The target is a DUF11 domain-containing protein from Deinococcus, possibly a single domain of it.

Target sequence: MARARVVRAFYLESRNAWAVEIDDLEGIVRAGQQATFTVAADNIGPYLILGVEFSDHLPERTSTVALMVQASRKRGLDRFIGGTVETTDPL

Starting nanobody, numbered sequentially along the chain: EVQLVESGGGLVQAGGSLRLSCAASGFSFYILGTYWYRQAPGKEREWVAAIMQSGITYYADSVKGRFTISRDNSKNTVYLQMNSLKPEDTAVYYCNVIPRDSQGDVRMYWGQGTQVTVSS

Structure prediction before any mutation:
Amino acid sequence: MARARVVRAFYLESRNAWAVEIDDLEGIVRAGQQATFTVAADNIGPYLILGVEFSDHLPERTSTVALMVQASRKRGLDRFIGGTVETTDPL
Amino acid sequence: EVQLVESGGGLVQAGGSLRLSCAASGFSFYILGTYWYRQAPGKEREWVAAIMQSGITYYADSVKGRFTISRDNSKNTVYLQMNSLKPEDTAVYYCNVIPRDSQGDVRMYWGQGTQVTVSS
Repeated sequence: MARARVVRAFYLESRNAWAVEIDDLEGIVRAGQQATFTVAADNIGPYLILGVEFSDHLPERTSTVALMVQASRKRGLDRFIGGTVETTDPL
Repeated sequence: EVQLVESGGGLVQAGGSLRLSCAASGFSFYILGTYWYRQAPGKEREWVAAIMQSGITYYADSVKGRFTISRDNSKNTVYLQMNSLKPEDTAVYYCNVIPRDSQGDVRMYWGQGTQVTVSS
């Protein structure tokens, strides 16, 4: 289980997934967990975490990781920037 | 058990140099990236430099040309060489590492910090 701050989010067409960049990570993230996003009173999820990536191709140079989140573009995860993500283990 | 040991801080006059080290132990594996941050009293923590798994380095504009981050993978140690130090570089410097373990688990580790004081 983990909790983190959402720093950026952008949709990757080729992956049919969101790249959600997080910092202030407390706990453990891994592929197969589910992610729930909260900003103010708004809450969305859960969504499957397809992977955890850390790559030279990320545009940010801060202490962040990217969660690959299985959600359609229309879910608009970028509106949760500045909010939190909580991850839970699968059943 | 994972431990991060930061060292190399101290008091130095403006124009001087220091080399910080961040040594990770308790890993039997791979560091994805390492970051240096600093925090001056009453200010938010700010990013300073990063070295990616690939070896590519990045720097905040305020330190570019003066600071150099490097890595010795055989020792699981990252260094921050700080040259041409200015009083505004005074802060507690923290390293942050992000390993992935053999189970695929990713966790963020912070060091306890090392004080750098630059006098005029």

All structures and binding outcomes described here are predicted by computation, and none comes from an experiment.

The first variant changes the binder from F to Y at position 29, M to L at position 52 and I to N at position 56. The modelled interaction gets stronger, and this variant becomes the parent. In the binder's CDR2, M52 and I56 both lie against target D56 beforehand, whereas L52 only grazes it and N56 makes no persistent contact. Position 29, in CDR1, has no stable partner with either ring. Less hydrophobic surface beside a charged aspartate may be favorable, but the contacts do not themselves explain the gain.

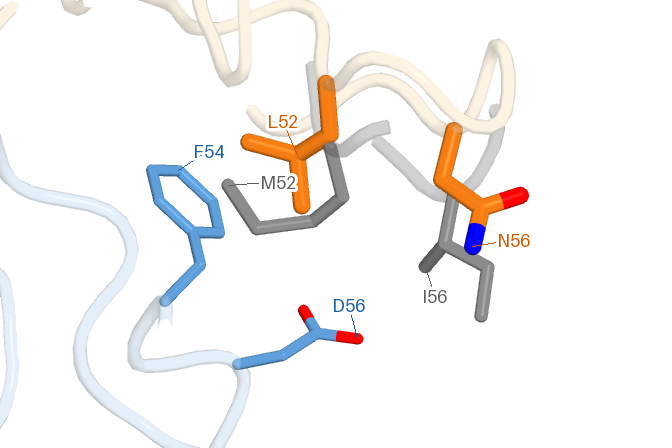
M to L at position 52 and I to N at position 56 near target F54 and D56, with old side chains in gray, new ones in orange and target residues in blue. Only one of the repeated predictions is pictured each time, with dashes for its possible hydrogen bonds; the text counts only contacts that most of the models share.

With L to I at position 32 and R to M at position 100, computed binding goes down, so the parent stays. Binder residue 32 rests on target F54 as either leucine or isoleucine. In CDR3, R100 hydrogen bonds to the backbone of target V52, and M100 exchanges that bond for packing on target F54. The methionine side chain cannot donate a hydrogen bond, and its nonpolar contact may be poor compensation, although the change at position 32 could also contribute.

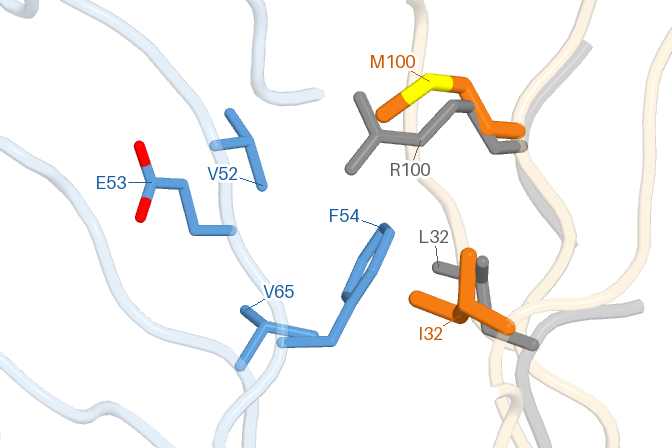
R to M at position 100 and L to I at position 32, with target V52, F54 and V65.

A variant with Y to L at position 35, Y to F at position 58 and I to A at position 98 is far less likely to bind, by the model, and is discarded. No reliable complex is predicted. In the parent, binder Y35 covers target T62 and S63, binder I98 lies on target F54, S63 and V65, and binder Y58 only brushes target D56. Shrinking both Y35 and I98 plausibly removes much of the packing around target S63.

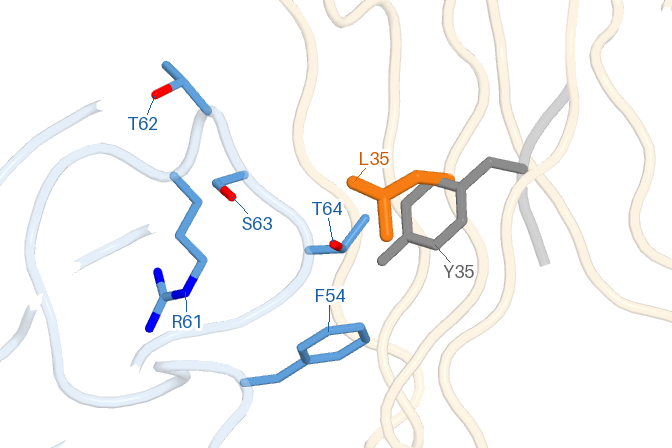
Y to L at position 35, with target F54 and R61 through T64.

Next come L to F at position 32, N to V at position 96 and M to L at position 108. The modelled interaction gets much weaker and the parent is kept. The model cannot place this variant with confidence, so only the old contacts can guide an explanation. Valine cannot reproduce the hydrogen bond from binder N96 to target S63. Phenylalanine adds bulk where binder L32 meets target F54, and leucine has less reach than binder M108, which touches target L25 and S63.

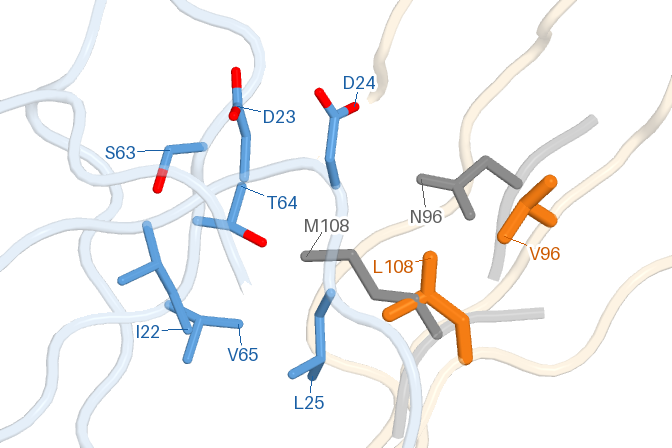
M to L at position 108 and N to V at position 96, with target L25, S63 and neighboring residues.

Substituting Q to S at position 53, D to N at position 101 and R to Q at position 107 makes computed binding go up, and all three pass into the new parent. Binder positions 53 and 101 have no lasting contact before or after. Q107 in the binder's CDR3 lies against target I28 just as R107 does, which suggests that this contact needs the aliphatic stem of the side chain and no positive charge. The unchanged contacts leave the source of the improvement open.

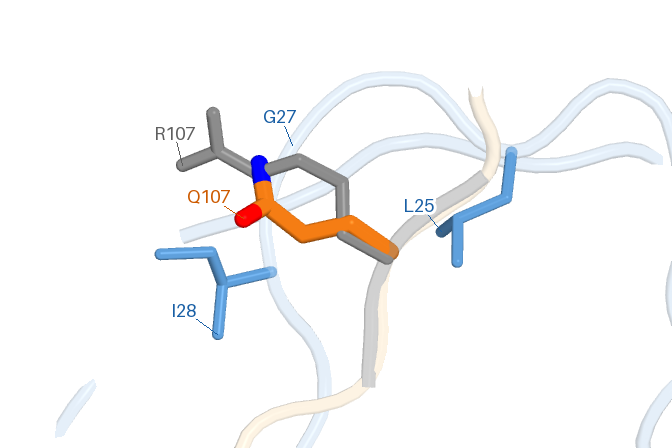
R to Q at position 107, with target L25, G27 and I28.

When L to I at position 32, S to G at position 54 and R to M at position 100 are combined, computed binding falls sharply, and the variant is dropped. Binder G54 lacks the hydrogen bond that S54 makes to target D56, and binder M100 again gives up the target V52 backbone. Binder I32, M100 and V106 all gather on target F54, while binder L52 leaves it. Framework residue W47 also loses its packing and backbone hydrogen bond with target R61, suggesting a disturbance well beyond the substituted sites.

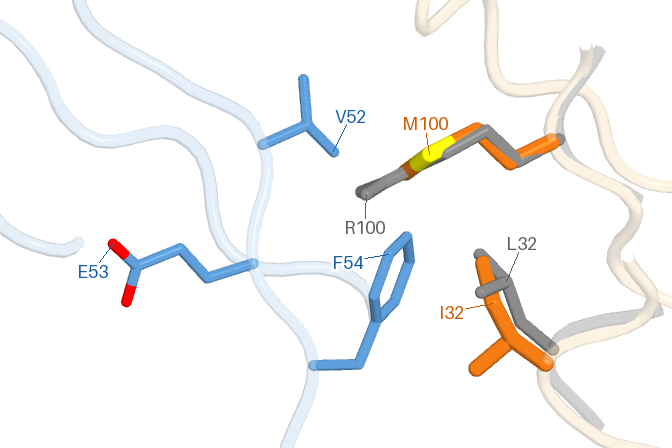
R to M at position 100 and L to I at position 32, with target V52, E53 and F54.

The next variant carries Y to P at position 58, N to D at position 96 and D to E at position 105. By the model it is much less likely to bind, and it is not retained. Its placement on the target is uncertain. Proline removes the binder ring that lies on target R61 and may distort the local strand, while aspartate brings a charge to the binder's hydrogen bond with target S63. Glutamate keeps the charge of binder D105, which pairs with target R30 and rests on target I28, but its extra length may fit poorly.

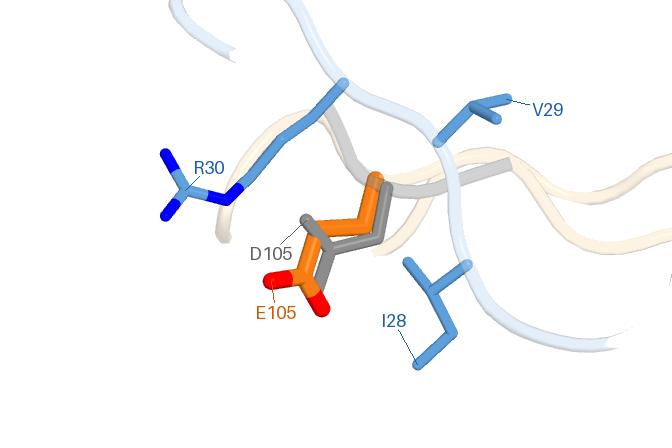
D to E at position 105, with target I28, V29 and R30.

L to I at position 32 and R to M at position 100 are then tried on the current parent. The modelled interaction becomes much weaker, and the parent stands. Once more the binder loses its bond to the target V52 backbone, its I32, M100 and V106 lie on target F54, and its L52 and W47 let go of target F54 and R61 respectively. Since binder S54 is intact here, these two substitutions suffice for the rearrangement seen earlier alongside glycine.

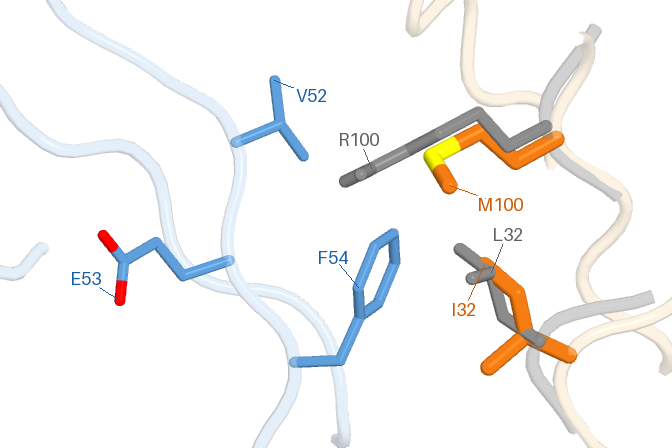
R to M at position 100 and L to I at position 32, beside target V52 through F54.

For Y to N at position 35, L to H at position 52 and G to D at position 104, computed binding goes down steeply, and none is carried forward. Binder N35 touches and hydrogen bonds to target T64, in place of the tyrosine's packing on target T62 and S63. Binder H52 keeps target F54 but loses target D56, which binder Y58 now meets, and binder position 104 still only skims target V29 and R30. The framework hydrogen bonds from Y37 to target S63 and from W47 to target R61 disappear. A small polar residue at position 35 may fail to hold this loop against the framework.

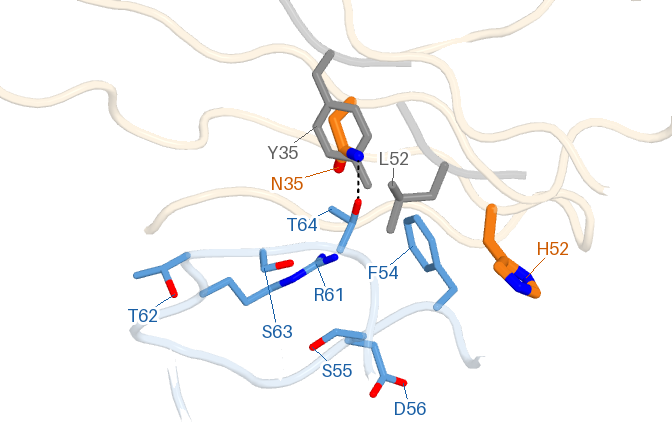
Y to N at position 35 and L to H at position 52, with target F54, D56 and R61 through T64.

Changing L to T at position 32, G to A at position 33 and D to I at position 105 leaves the binder far less likely to bind, by the model, and the parent is unchanged. No dependable arrangement of the two chains emerges. Isoleucine cannot form the salt bridge between binder D105 and target R30. In CDR1, threonine offers target F54 less hydrophobic surface than leucine, and alanine adds a methyl group close to the same ring. Any of these could account for the decline.

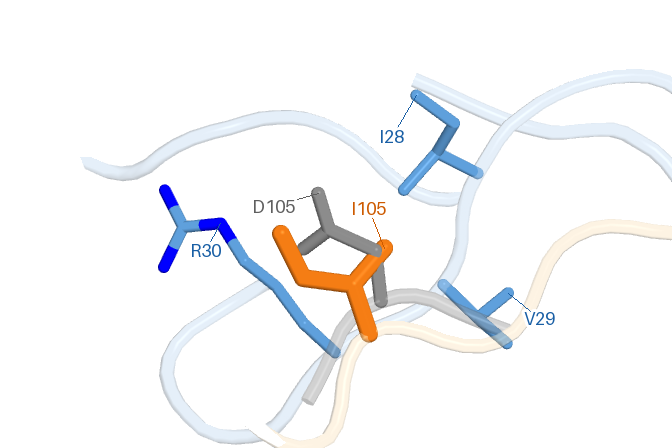
D to I at position 105, beside target I28, V29 and R30.

L to I at position 32 is next paired with S to G at position 54. The modelled interaction weakens greatly, so the pair is set aside. The binder's hydrogen bond from position 54 to target D56 is lost. Binder I32 stays on target F54, joined by binder R100 and V106, while binder Y35 and Y37 both release target S63. This happens with arginine still at position 100, raising the possibility that the branching of isoleucine near the backbone itself alters the fit around target F54.

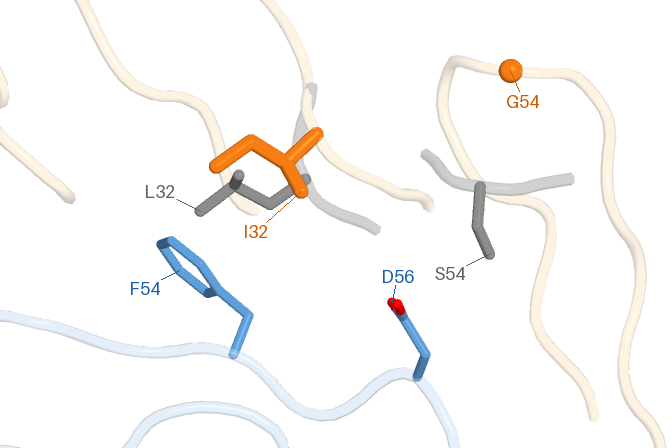
L to I at position 32 and S to G at position 54, with target F54 and D56.

With Y to S at position 30 and S to G at position 54, the variant is less likely to bind, by the model, and does not replace the parent. Binder position 30 has no steady partner in either form. Binder G54 again fails to hold target D56, and binder M108 loses contact with target T64. The missing hydrogen bond is a plausible cost in this sequence, though an indirect effect of position 30 on CDR1 cannot be excluded.

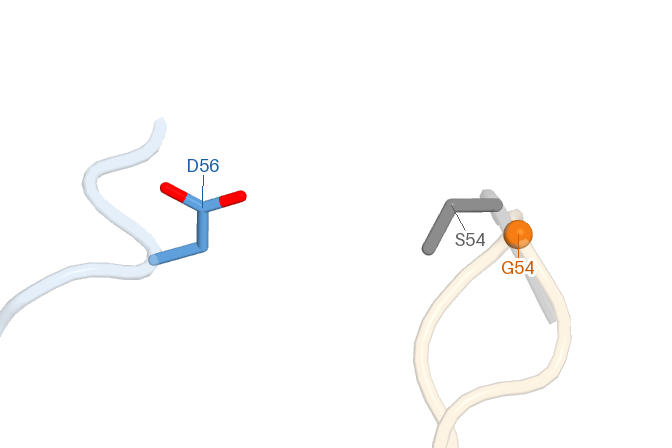
S to G at position 54, beside target D56.

Computed binding drops a long way after Y to H at position 35, Y to Q at position 58 and V to L at position 106, and the parent is retained. The model finds no convincing complex. Both tyrosines give way to smaller, more polar residues, which may cover target R61, T62 and S63 less well. Binder V106 pairs backbone to backbone with target V29 while its side chain sits against target V29 and V52, an arrangement that a longer leucine might strain.

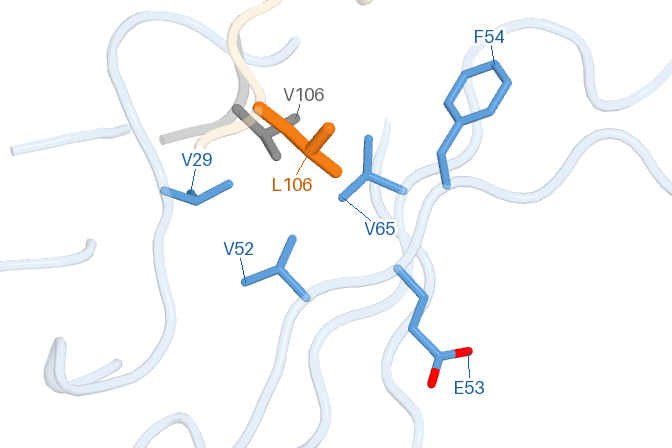
V to L at position 106, with target V29, V52, F54 and V65.

S to D at position 28 together with S to G at position 54 makes the modelled interaction stronger, and this variant becomes the parent. Binder position 28 forms no persistent contact as serine or aspartate. Binder G54 this time hydrogen bonds to target D56 through its backbone, replacing the serine's bond. Glycine's flexibility may allow this, but the earlier glycine variants show that it is not guaranteed. The benefit belongs to the combination, and the contacts do not reveal what D28 contributes.

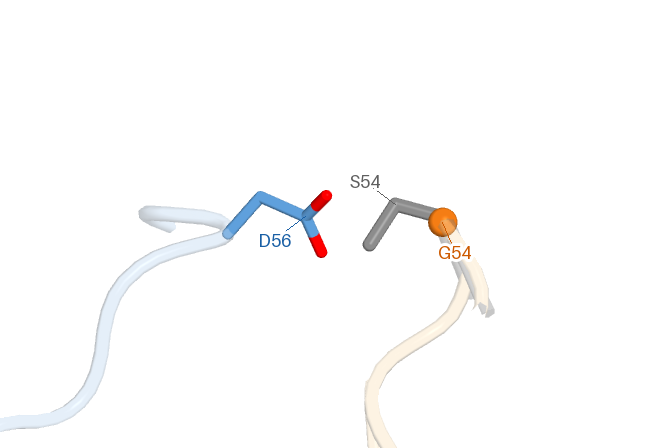
S to G at position 54, shown with target D56.

The following variant has L to V at position 32, G to Y at position 33 and V to M at position 106. It is much less likely to bind, by the model, and is rejected. Its position on the target cannot be resolved with confidence. Valine shortens the binder's contact with target F54, while tyrosine puts a large ring where glycine scarcely reaches that residue. Methionine also enlarges the binder side chain facing target V29 and V52, so crowding at either site is a reasonable inference.

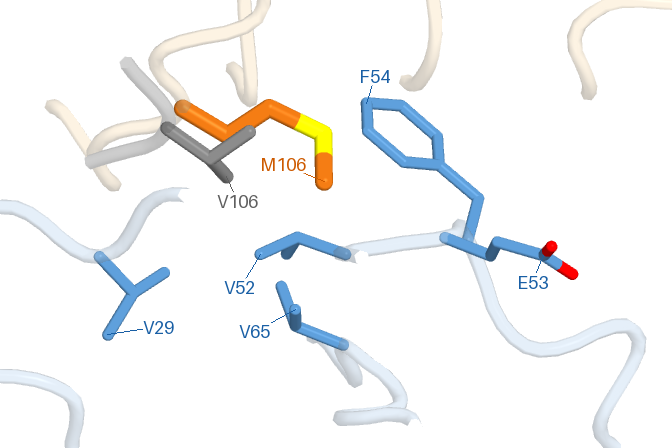
V to M at position 106, with target V29, V52 and nearby residues.

Q to M at position 107 and M to Q at position 108 exchange two neighbors in CDR3. Computed binding goes down heavily and the parent remains. No trustworthy structure of the complex results. In the parent, binder Q107 touches only target I28, whereas binder M108 spreads across target D23, L25, T64 and V65. A polar amide may be ill suited to that broader, partly hydrophobic patch. The composition of the loop is unchanged, so where the methionine sits appears to matter.

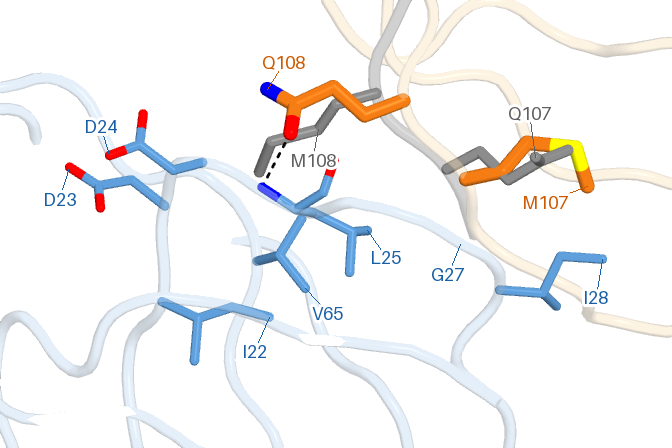
M to Q at position 108 and Q to M at position 107, with target D23, L25, I28 and V65.

With L to I at position 32, G to K at position 33 and G to S at position 54, the modelled interaction gets far weaker, and the variant is abandoned. Binder K33 gains packing on target F54 and a hydrogen bond to the target T64 backbone, but the restored binder S54 only grazes target D56. As in other I32 variants, binder R100 or its replacement lies on target F54, here with V106. Binder L52 leaves that ring, M108 leaves target T64, and W47 loses its bond to target R61. The lysine's new contacts seem not to offset these losses.

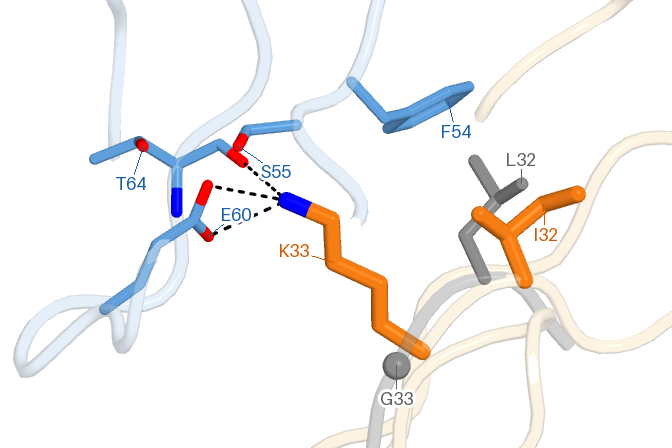
G to K at position 33 and L to I at position 32, with target F54, E60 and T64.

Substituting Y to V at position 35, L to I at position 52 and R to S at position 100 lowers computed binding greatly, leaving the parent in place. Binder V35 touches target T64 instead of target F54, T62 and S63, binder I52 keeps only target F54, and the short binder S100 no longer reaches target V52. Binder Y37 and G54 lose their hydrogen bonds to target S63 and D56. Binder Y58 now packs on target D56, and a salt bridge appears between binder R45 and target D24, which together suggest a shifted binder.

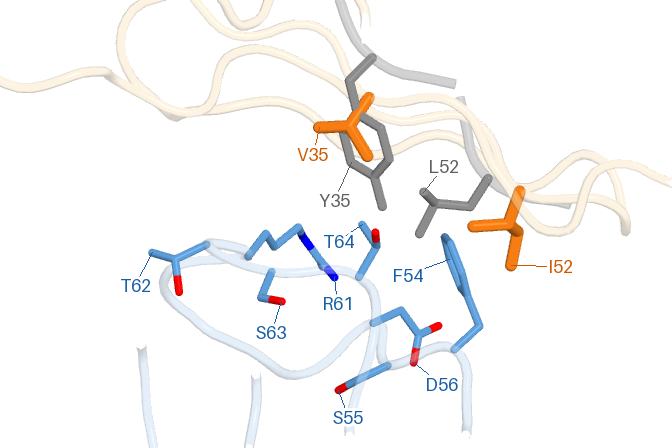
L to I at position 52 and Y to V at position 35, with target F54, D56 and R61 through T64.

A variant with Y to V at position 58 and N to K at position 96 is far less likely to bind, by the model, and is not kept. Binder V58 lacks the tyrosine's hydrogen bond to the target D56 backbone. Binder K96 forms a salt bridge with target D23 in place of the asparagine's bond to target S63. Binder Y35 gains a bond to target T64 and binder M108 meets target D24, but Y35 and Y37 both lose target S63. The long lysine may reach its new partner at the expense of this whole network.

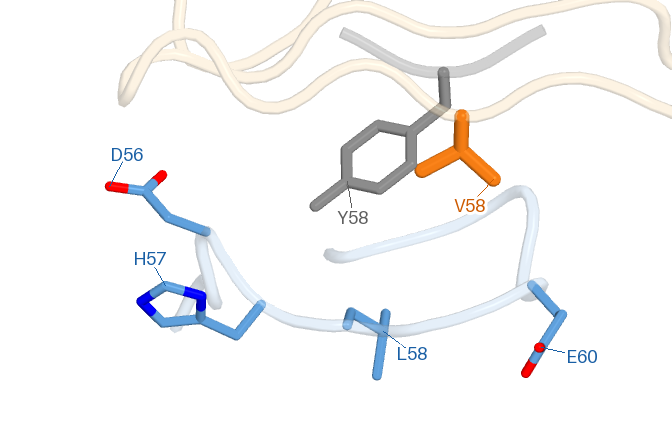
Y to V at position 58, with target D56, H57, L58 and E60.

The best design is therefore the parent formed when D28 and G54 enter together. It also carries Y29, L52, S53, N56, N101 and Q107, has a confidently modelled interface, and is predicted to bind far more strongly than the starting nanobody.

Final sequence: EVQLVESGGGLVQAGGSLRLSCAASGFDYYILGTYWYRQAPGKEREWVAAILSGGNTYYADSVKGRFTISRDNSKNTVYLQMNSLKPEDTAVYYCNVIPRNSQGDVQMYWGQGTQVTVSS

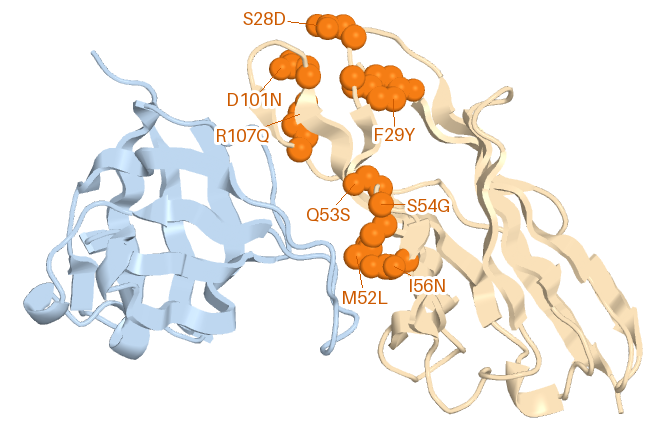
The final complex, with the target in pale blue, the binder in pale orange and side chains that differ from the start as orange spheres.

The predictions favor a binder that holds the target loop from R61 to S63. This calls for an aromatic Y35 lying across it, a neutral N96 and the hydroxyl of Y37 bonding to target S63, and W47 against target R61. Around target F54 and V65, they favor hydrophobic L32, L52 and I98, with glycine leaving room at position 33. At target D56, the best design hydrogen bonds through the backbone of G54 and through N56 and Y58, although glycine helps only in the company of D28.

In the binder's CDR3, the model favors R100 donating a bond to the target V52 backbone, the short acidic D105 facing target R30, a compact V106 pairing with target V29, and a flexible, nonpolar M108 over target L25 and V65. Position 107 accepts neutral glutamine against target I28.

The predictions disfavor smaller residues at positions 35 and 58, isoleucine or other replacements at position 32, added bulk at positions 33 and 106, charge at position 96, and loss of R100, D105 or M108. Because substitutions always come in groups, these preferences are inferred from combinations. Above all, the model disfavors new contacts that come at the expense of the framework's hydrogen bonds to target R61 and S63.